The target was a DUF3253 domain-containing protein from Alphaproteobacteria.

Target sequence: MTDPRAATLSLLAHRAPEATICPSEVARAISPDWRGAMPAVHFAIDGLVRDGLVRLSWKGQRLATRSGPYRIGHPDED

Starting nanobody, numbered sequentially along the chain: QVQLQESGGGLVQAGGSLRLSCAASGNSFSLSNMGWYRQAPGKEREFVAAILGRDILVYADSVKGRFTISRDNAKNTVYLQMNSLKPEDTAVYYCASLGRAYWGQGTQVTVSS

Co-folded model of the target and the binder:
């Protein structure tokens, strides 16, 4: 699996419904050089946020924009 | 608050089929990611299938090609069509709203050899 968008959605779906994942888990799923994959992962996740398919948080607080560290989760229905 | 109710479980012979339903009520259903999970006795609850947004489908490897998840937003209902059932599919099947983790009560599926 080499598509960071698909990898993100698959990893997240396979976890518990309330779980979050970090972007490095996505990068590791798509590349043996996971650090090199991070920019593509961040870009794909920005697209998923725009599409309403994921939501970003850090230390339990929702992020409106990606800046610094973040976790990826399912969108809440608030 | 979302309430989920599963139905459609039962006893079936190996090779048979069942269709599970998950009816949702409460807040808007059409905007949520939804999934099916299952738990056999003495095992951890495991992912089966999810429908994300309108039409993105994800399946566990163990059910690919045999199970199909779908939704009918007009009825606020998610379905799991289970074909070619095997005894190892025996479990309580739970519907879940993803994110806030609302869970249904579960429906028993028993597949006899």
């Amino acid at each position: 699996m080499t598509d960071p968008r698909a990898a993100t959605l698959s990893l997240l779906a396979h976890r518990a419904p309330e779980a979050t994942i970090c972007p490095s888990e996505v990068a590791r799923a798509i590349s043996p050089d996971w650090r090199g994959a991070m920019p593509a992962v961040h870009f794909a996740i920005d697209g998923l946020v725009r599409d309403g398919l994921v939501r970003l948080s850090w230390k339990g607080q929702r992020l409106a924009t990606r800046s610094g560290p973040y976790r990826i989760g399912h969108p809440d229905e608030d | 608050q979302v309430q989920l109710q599963e139905s459609g479980g039962g006893l079936v012979q190996a090779g048979g089929s069942l269709r599970l339903s998950c009816a949702a009520s409460g807040n808007s259903f059409s905007l949520s990611n939804m999934g099916w999970y299952r738990q056999a006795p003495g095992k951890e609850r495991e992912f089966v299938a999810a429908i994300l947004g309108r039409d993105i489908l994800v399946y566990a490897d163990s059910v690919k090609g045999r199970f199909t998840i779908s939704r009918d937003n007009a009825k606020n209902t998610v379905y799991l069509q289970m074909n070619s059932l095997k005894p190892e599919d025996t479990a309580v099947y739970y519907c879940a709203s993803l994110g806030r983790a609302y869970w249904g009560q579960g429906t028993q599926v028993t597949v006899s050899s």

All structures and binding outcomes described here came from computation, and none was measured.

## Variant 1: G53F

The predicted effect of G53F on binding was positive. In the binder's CDR2, Gly53 had only grazed target Leu53, whereas the phenylalanine lay against target Gly52 and Leu53. Binder Arg54 gained a hydrogen bond to the backbone of target Asp51, and binder Ser30 settled against target Glu77. In exchange, binder Asn33 lost its hydrogen bond to target His74, and binder Leu52 left target Leu9. The added nonpolar contact probably helped in this setting, and the variant became the working design.

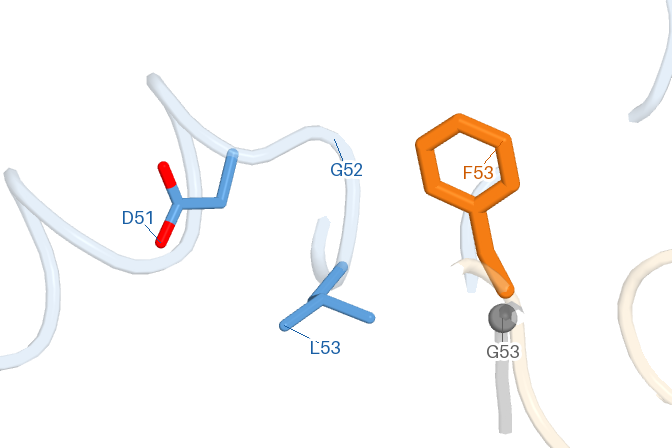
G53F near target Asp51, Gly52 and Leu53, with the old side chain gray, the new one orange and target residues blue. Here and below, any dashes link polar atoms that lie close in one sampled model; a bond that most other predictions lack is treated as absent in the text.

## Variant 2: A101Y

The binder was next changed by A101Y, and what followed was a severe predicted impairment of binding. Ala101 in CDR3 had rested against target Glu18. With tyrosine there, the binder could not be placed reliably on the target. A site that suited a methyl group may have had no room for an aromatic ring. The mutation was discarded.

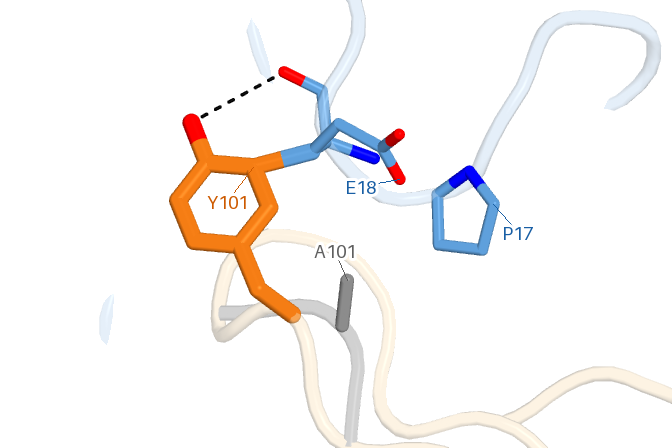
A101Y beside target Pro17 and Glu18.

## Variant 3: S28D, I56Y, L98N

For S28D, I56Y and L98N together, the predicted outcome was a large loss of affinity. Binder Ser28 had been at the fringe of target Glu77, Ile56 had covered target Leu9 and Leu53, and Leu98 had covered target Pro17 and His74. No dependable binding geometry emerged. Adding an acid near a glutamate or replacing either aliphatic side chain could have been responsible, and none of the mutations was kept.

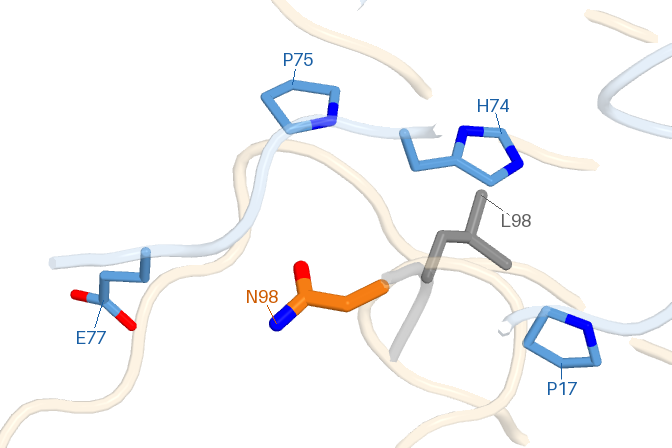
L98N, overlaid on the earlier design's pose, with target Pro17, His74, Pro75 and Glu77.

## Variant 4: N33D

In terms of predicted binding, N33D made the binder far inferior to the working design. Asn33 in CDR1 had been only lightly in touch with target Pro75, and the aspartate variant found no convincing placement. The two side chains are similar in size, so the likelier cause was the new negative charge near the target's acidic tail, or the loss of the amide's hydrogen bond donor. Asparagine stayed.

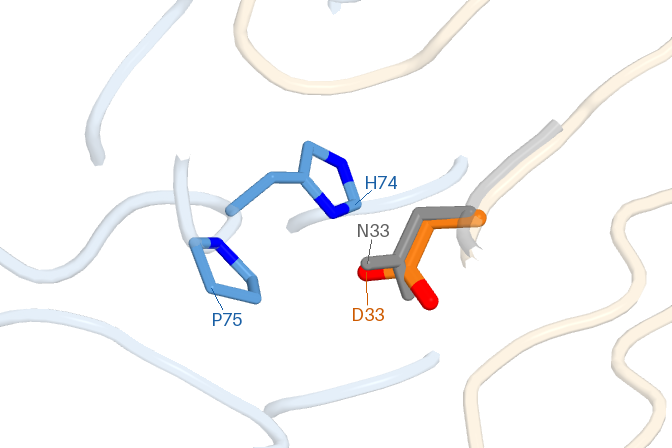
N33D near target His74 and Pro75.

## Variant 5: S30K

S30K was modeled next, and it appeared to impair binding. Ser30 in CDR1 had contacted target Glu77 and hydrogen-bonded to it through the binder's backbone. Lysine kept the contact but lost the bond, and formed no salt bridge despite its complementary charge. Binder Phe53 and Arg54 also lost their interactions with target Gly52 and Asp51, respectively, suggesting a wider shift. Serine was retained.

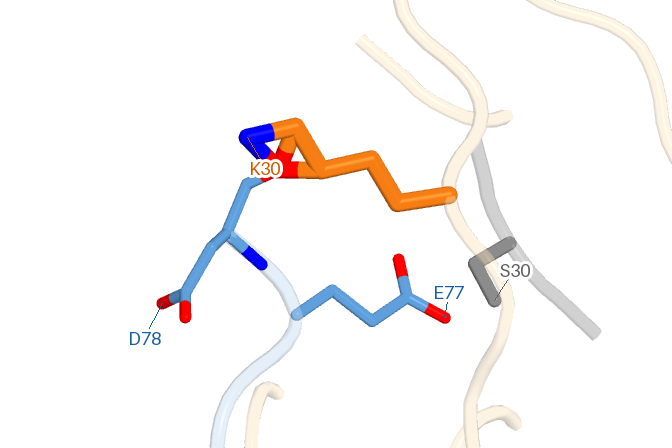
S30K with target Glu77 and Asp78.

## Variant 6: F29Y, R54K, V58M

The combined effect of F29Y, R54K and V58M on predicted binding was negative. In the binder, Tyr29 lost the faint contact Phe29 had made with target Glu77, and Ser30 also drew back from that residue. Lys54 merely brushed target Asp51, without arginine's hydrogen bond. Met58 added target Leu9 to valine's contacts with Ser10 and Ala13. The losses seemingly outweighed that extra reach, though no single mutation could be blamed. The set was dropped.

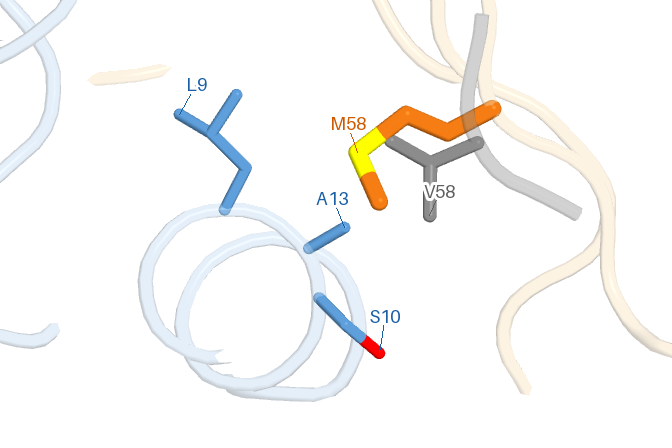
V58M beside target Leu9, Ser10 and Ala13.

## Variant 7: R54I, G99H, R100K

The binder was altered by R54I, G99H and R100K, and a severe impairment of binding was predicted. Binder Arg54 had hydrogen-bonded to target Asp51, Gly99 had made a backbone-to-backbone bond with target Pro17, and Arg100 had lain along target Asp76, bonding through its own backbone. The variant's position on the target was too uncertain to interpret. Glycine permits conformations that other residues resist, making G99H one plausible but unproven cause. All three were set aside.

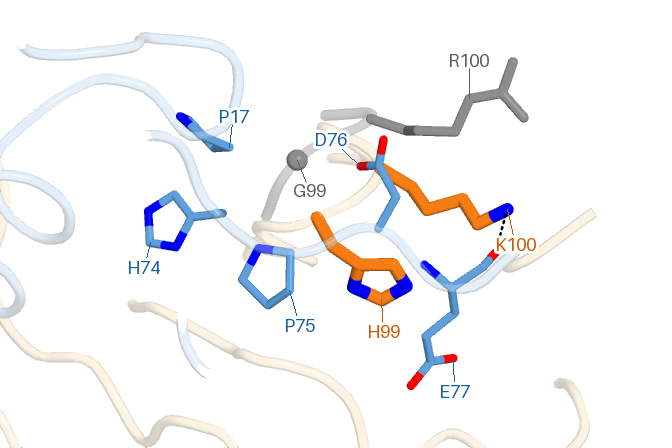
G99H and R100K with target Pro17 and residues His74 through Glu77.

## Variant 8: L98M

For L98M, the prediction was a loss of affinity. Methionine touched target Pro17 and His74, just as leucine had from this CDR3 position. Elsewhere, binder Asn33 and Leu52 recovered their starting contacts, while Phe53 left target Gly52 and Arg54 lost its bond to target Asp51. Branched leucine may have fitted the site better than flexible methionine, although the local contacts did not show this. Leucine remained.

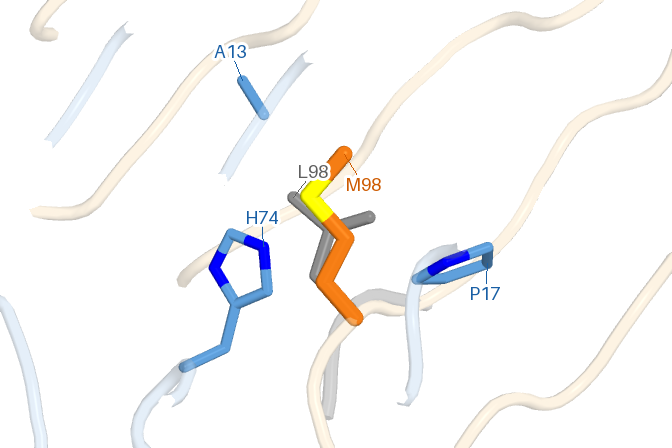
L98M among target Ala13, Pro17 and His74.

## Variant 9: S97G

As a binder, the S97G variant was presumably inferior to the working design. Serine and glycine at this CDR3 position both made only glancing contact with target Pro17. Binder Leu52 regained target Leu9, while binder Ser30 slipped from target Glu77. These changes gave no clear explanation, though glycine may have loosened the loop. The mutation was not kept.

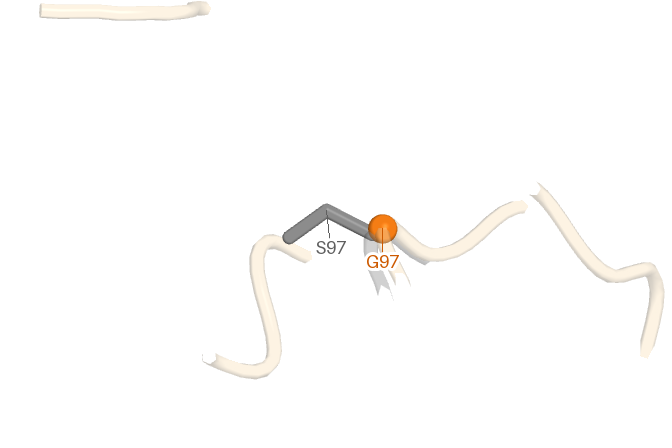
S97G, with no target residue close enough to be drawn.

## Variant 10: L98E

Modeling L98E suggested that it greatly impaired binding. Binder Leu98 had offered a nonpolar surface to the rings of target Pro17 and His74, and with glutamate no trustworthy complex was obtained. Burying a carboxylate is costly, and nearby target Asp76 and Glu77 could have repelled it. The milder penalty for methionine fitted a need for hydrophobic character here. The working design was unchanged.

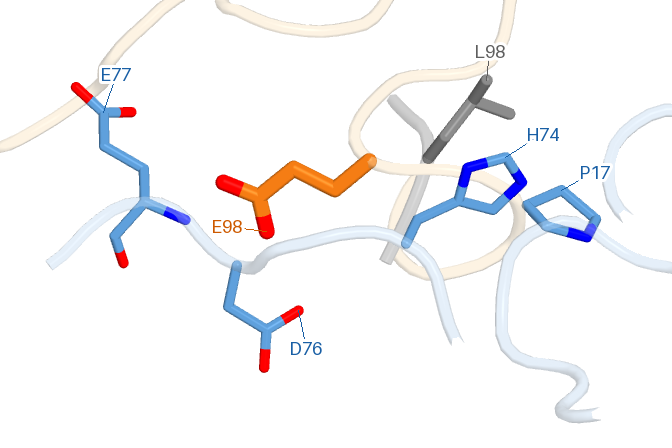
L98E, superimposed on the earlier design's pose, with target Pro17, His74, Asp76 and Glu77.

## Variant 11: S28L, F53P, G99V

The computed effect of S28L, F53P and G99V on binding was strongly negative. In the binder, Leu28 had no consistent contact where serine had skimmed target Glu77, and Pro53 kept target Leu53 but not Gly52. Val99 met target Pro75 and Glu77 but lacked glycine's backbone bond to Pro17.

Binder Tyr37 and Ala96 also lost their packing against target Pro17. A new salt bridge from binder Arg54 to target Asp51 did not compensate. Disruption around Pro17 was a likely cause, although the mutations could not be judged separately. None was adopted.

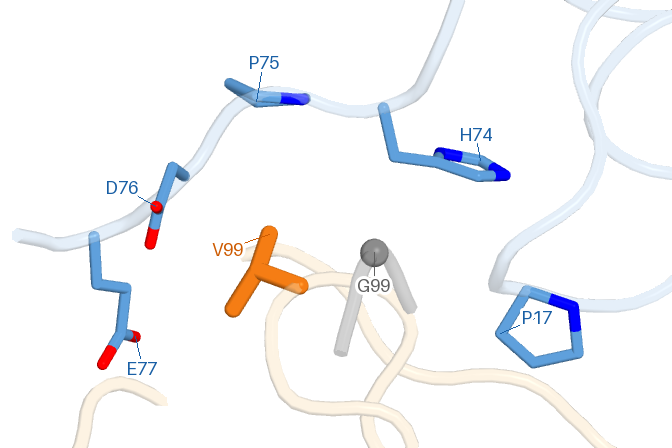
G99V with target Pro17 and residues His74 through Glu77.

## Variant 12: A101V

The binder received A101V, and predicted binding was heavily impaired. Valine added target Pro17 to alanine's contact with Glu18. However, binder Arg100 lost its packing against target Asp76, and Phe53 and Arg54 lost interactions with target Gly52 and Asp51. Together with the tyrosine result, this suggested that extra bulk at position 101 pushed the binder out of place. Alanine was kept.

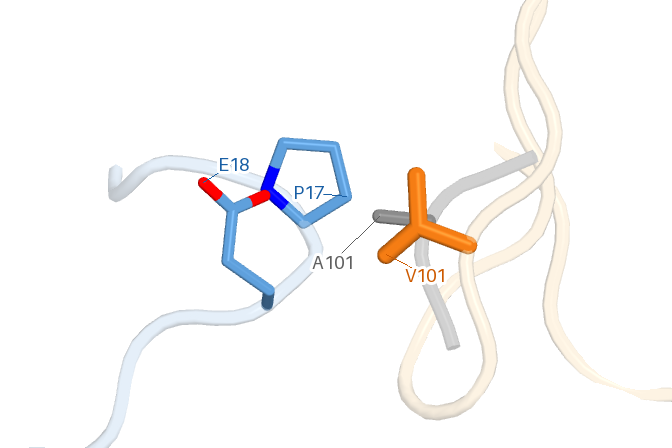
A101V next to target Pro17 and Glu18.

## Variant 13: S32R

For S32R, the predicted outcome was a gain of affinity. Neither serine nor arginine at this CDR1 position held a lasting contact with the target in this background, and the only addition was binder Phe53 reaching target Asp51. The contacts therefore explained little, although long-range attraction to the acidic tail was possible. This variant became the working design.

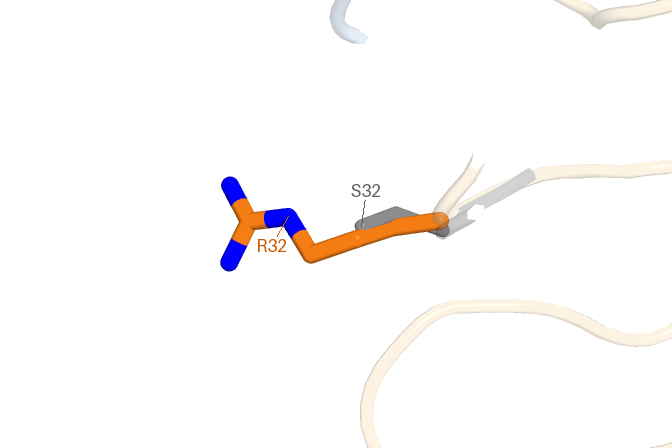
S32R, with no target residue near enough to be shown.

## Variant 14: L31T, R32H, F53G

In terms of predicted binding, L31T, R32H and F53G made the binder superior to the working design. Binder Thr31, like leucine before it, stayed clear of the target. His32 lay against target Asp76, where arginine had found no partner. Restoring Gly53 gave up the ring's contacts with target Asp51 and Gly52 and left only a light touch on Leu53.

Binder Arg54 released target Asp51, and binder Tyr37 lost a hydrogen bond to the backbone of target Ala13. Meanwhile, binder Asn33 bonded to target His74 and the backbone of target Leu53, and binder Tyr102 bonded to target Glu77. This polar network probably outweighed the losses, but the credit belonged to the combination, which became the working design.

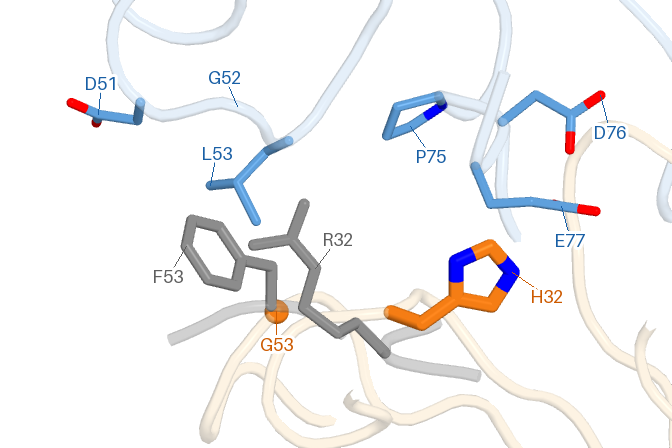
F53G and R32H with target Asp51 through Leu53 and Pro75 through Glu77.

## Variant 15: L52Y

When L52Y was modeled, it appeared to weaken binding. Leu52 in CDR2 had rested on target Leu9. Tyrosine contacted and hydrogen-bonded to both target His74 and Leu9, the latter at its backbone. Yet binder Asn33 lost its bonds to target Leu53 and His74, and binder Tyr37 traded the backbone of target Arg15 for that of Ala13. The tyrosine seemed to gain its interactions at the expense of better ones, so leucine stayed.

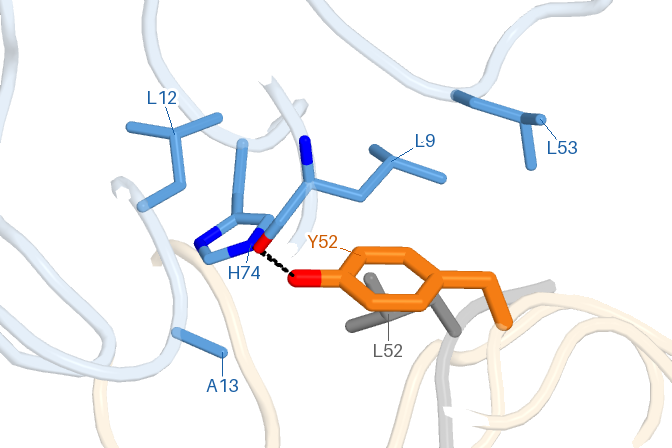
L52Y among target Leu9, Leu12, Ala13, Leu53 and His74.

## Variant 16: H32R, A50V, V58I

The predicted effect of H32R, A50V and V58I on binding was about neutral. Binder Arg32 exchanged histidine's contact with target Asp76 for a salt bridge to Glu77. Val50, like alanine, scarcely reached target Ala13, while Ile58 kept Ala13 and swapped target Ser10 for Leu9. Binder Tyr37 and Tyr102 lost their hydrogen bonds to target Arg15 and Glu77, respectively. Gains and losses apparently canceled, and the working design stood.

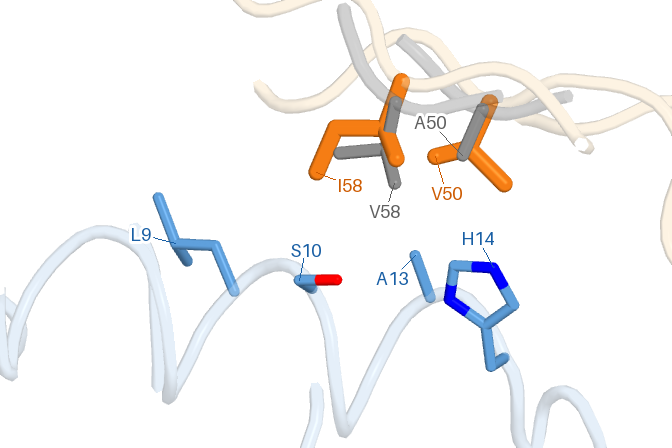
V58I and A50V beside target Leu9, Ser10, Ala13 and His14.

## Variant 17: A50V

The binder was changed by A50V alone, and impaired binding was predicted. This time the CDR2 valine sat firmly against target Ala13, but binder Tyr37 and Tyr102 again lost the same hydrogen bonds. The larger side chain probably nudged the interface out of register, a cost that H32R and V58I together may have offset in the preceding variant. Alanine was retained.

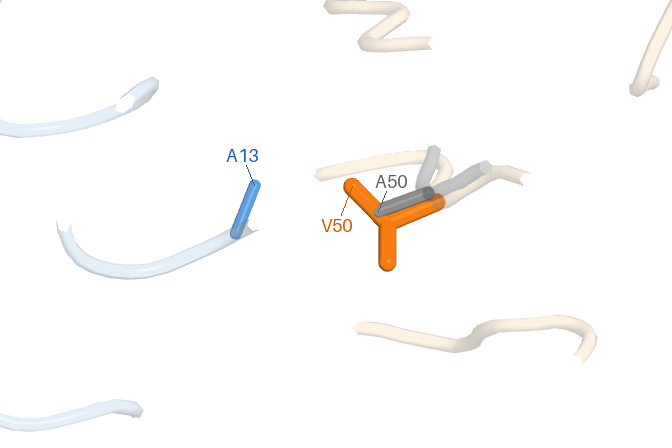
A50V next to target Ala13.

## Variant 18: G53F

For G53F in the current working design, the predicted outcome was a large loss of affinity. Phenylalanine firmed up glycine's marginal contact with target Leu53, and binder Asn27, Tyr37 and Arg54 gained hydrogen bonds to target Glu77, Ala13 and Asp51, respectively. However, binder Asn33 lost its bond to target Leu53, Arg100 to Asp76, and Tyr102 to Glu77. The mutation that had helped the starting design seemed to conflict with the newer polar network, and it was dropped.

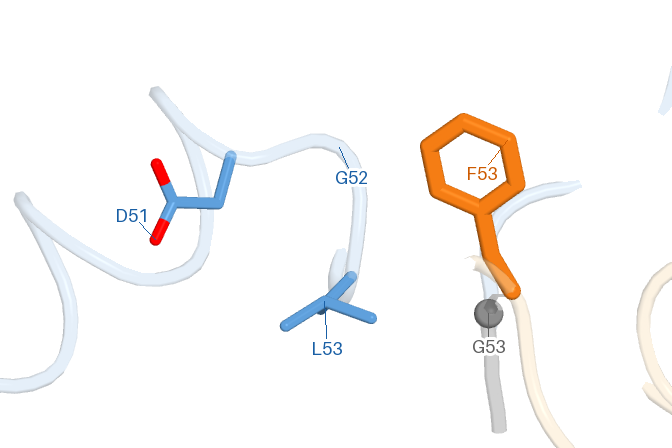
G53F near target Asp51, Gly52 and Leu53.

## The resulting design

Variant 14 was the best overall, with a confidently modeled interface and far better predicted binding than the start. It differed from the starting nanobody only by L31T and S32H.

Final sequence: QVQLQESGGGLVQAGGSLRLSCAASGNSFSTHNMGWYRQAPGKEREFVAAILGRDILVYADSVKGRFTISRDNAKNTVYLQMNSLKPEDTAVYYCASLGRAYWGQGTQVTVSS

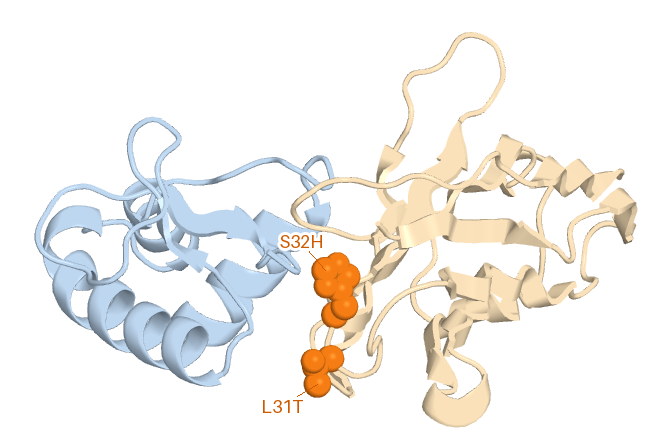
The whole final complex, with the target pale blue, the binder pale orange and the side chains that differ from the start as orange spheres.

## What the target wanted from a binder

The predictions favored a close, largely nonpolar fit around target Pro17, supplied by binder Tyr37, Ala96, Leu98, Ala101 and Trp103. Hydrogen bonds from binder Gly99 to target Pro17 and from Tyr37 to the backbone of target Arg15 completed it. Position 98 did best with leucine and position 101 with alanine, and both variants that replaced Gly99 fared very poorly, though each carried other mutations.

Along the target's helix from Leu9 to His14, the favored design used hydrophobic Phe47, Leu52, Ile56 and Val58, with a small alanine at position 50. Toward the target's acidic tail it used polar side chains: Asn33 for target His74 and the backbone of Leu53, His32 and Arg100 for Asp76, and Tyr102 for Glu77. Glycine suited binder position 53 once this network was present.

The predictions disfavored acids at binder positions 33 and 98, lysine at 30, and added bulk at 50, 52 and 101. A new contact was not enough when it displaced existing hydrogen bonds, and a mutation favored in one background could be costly in another.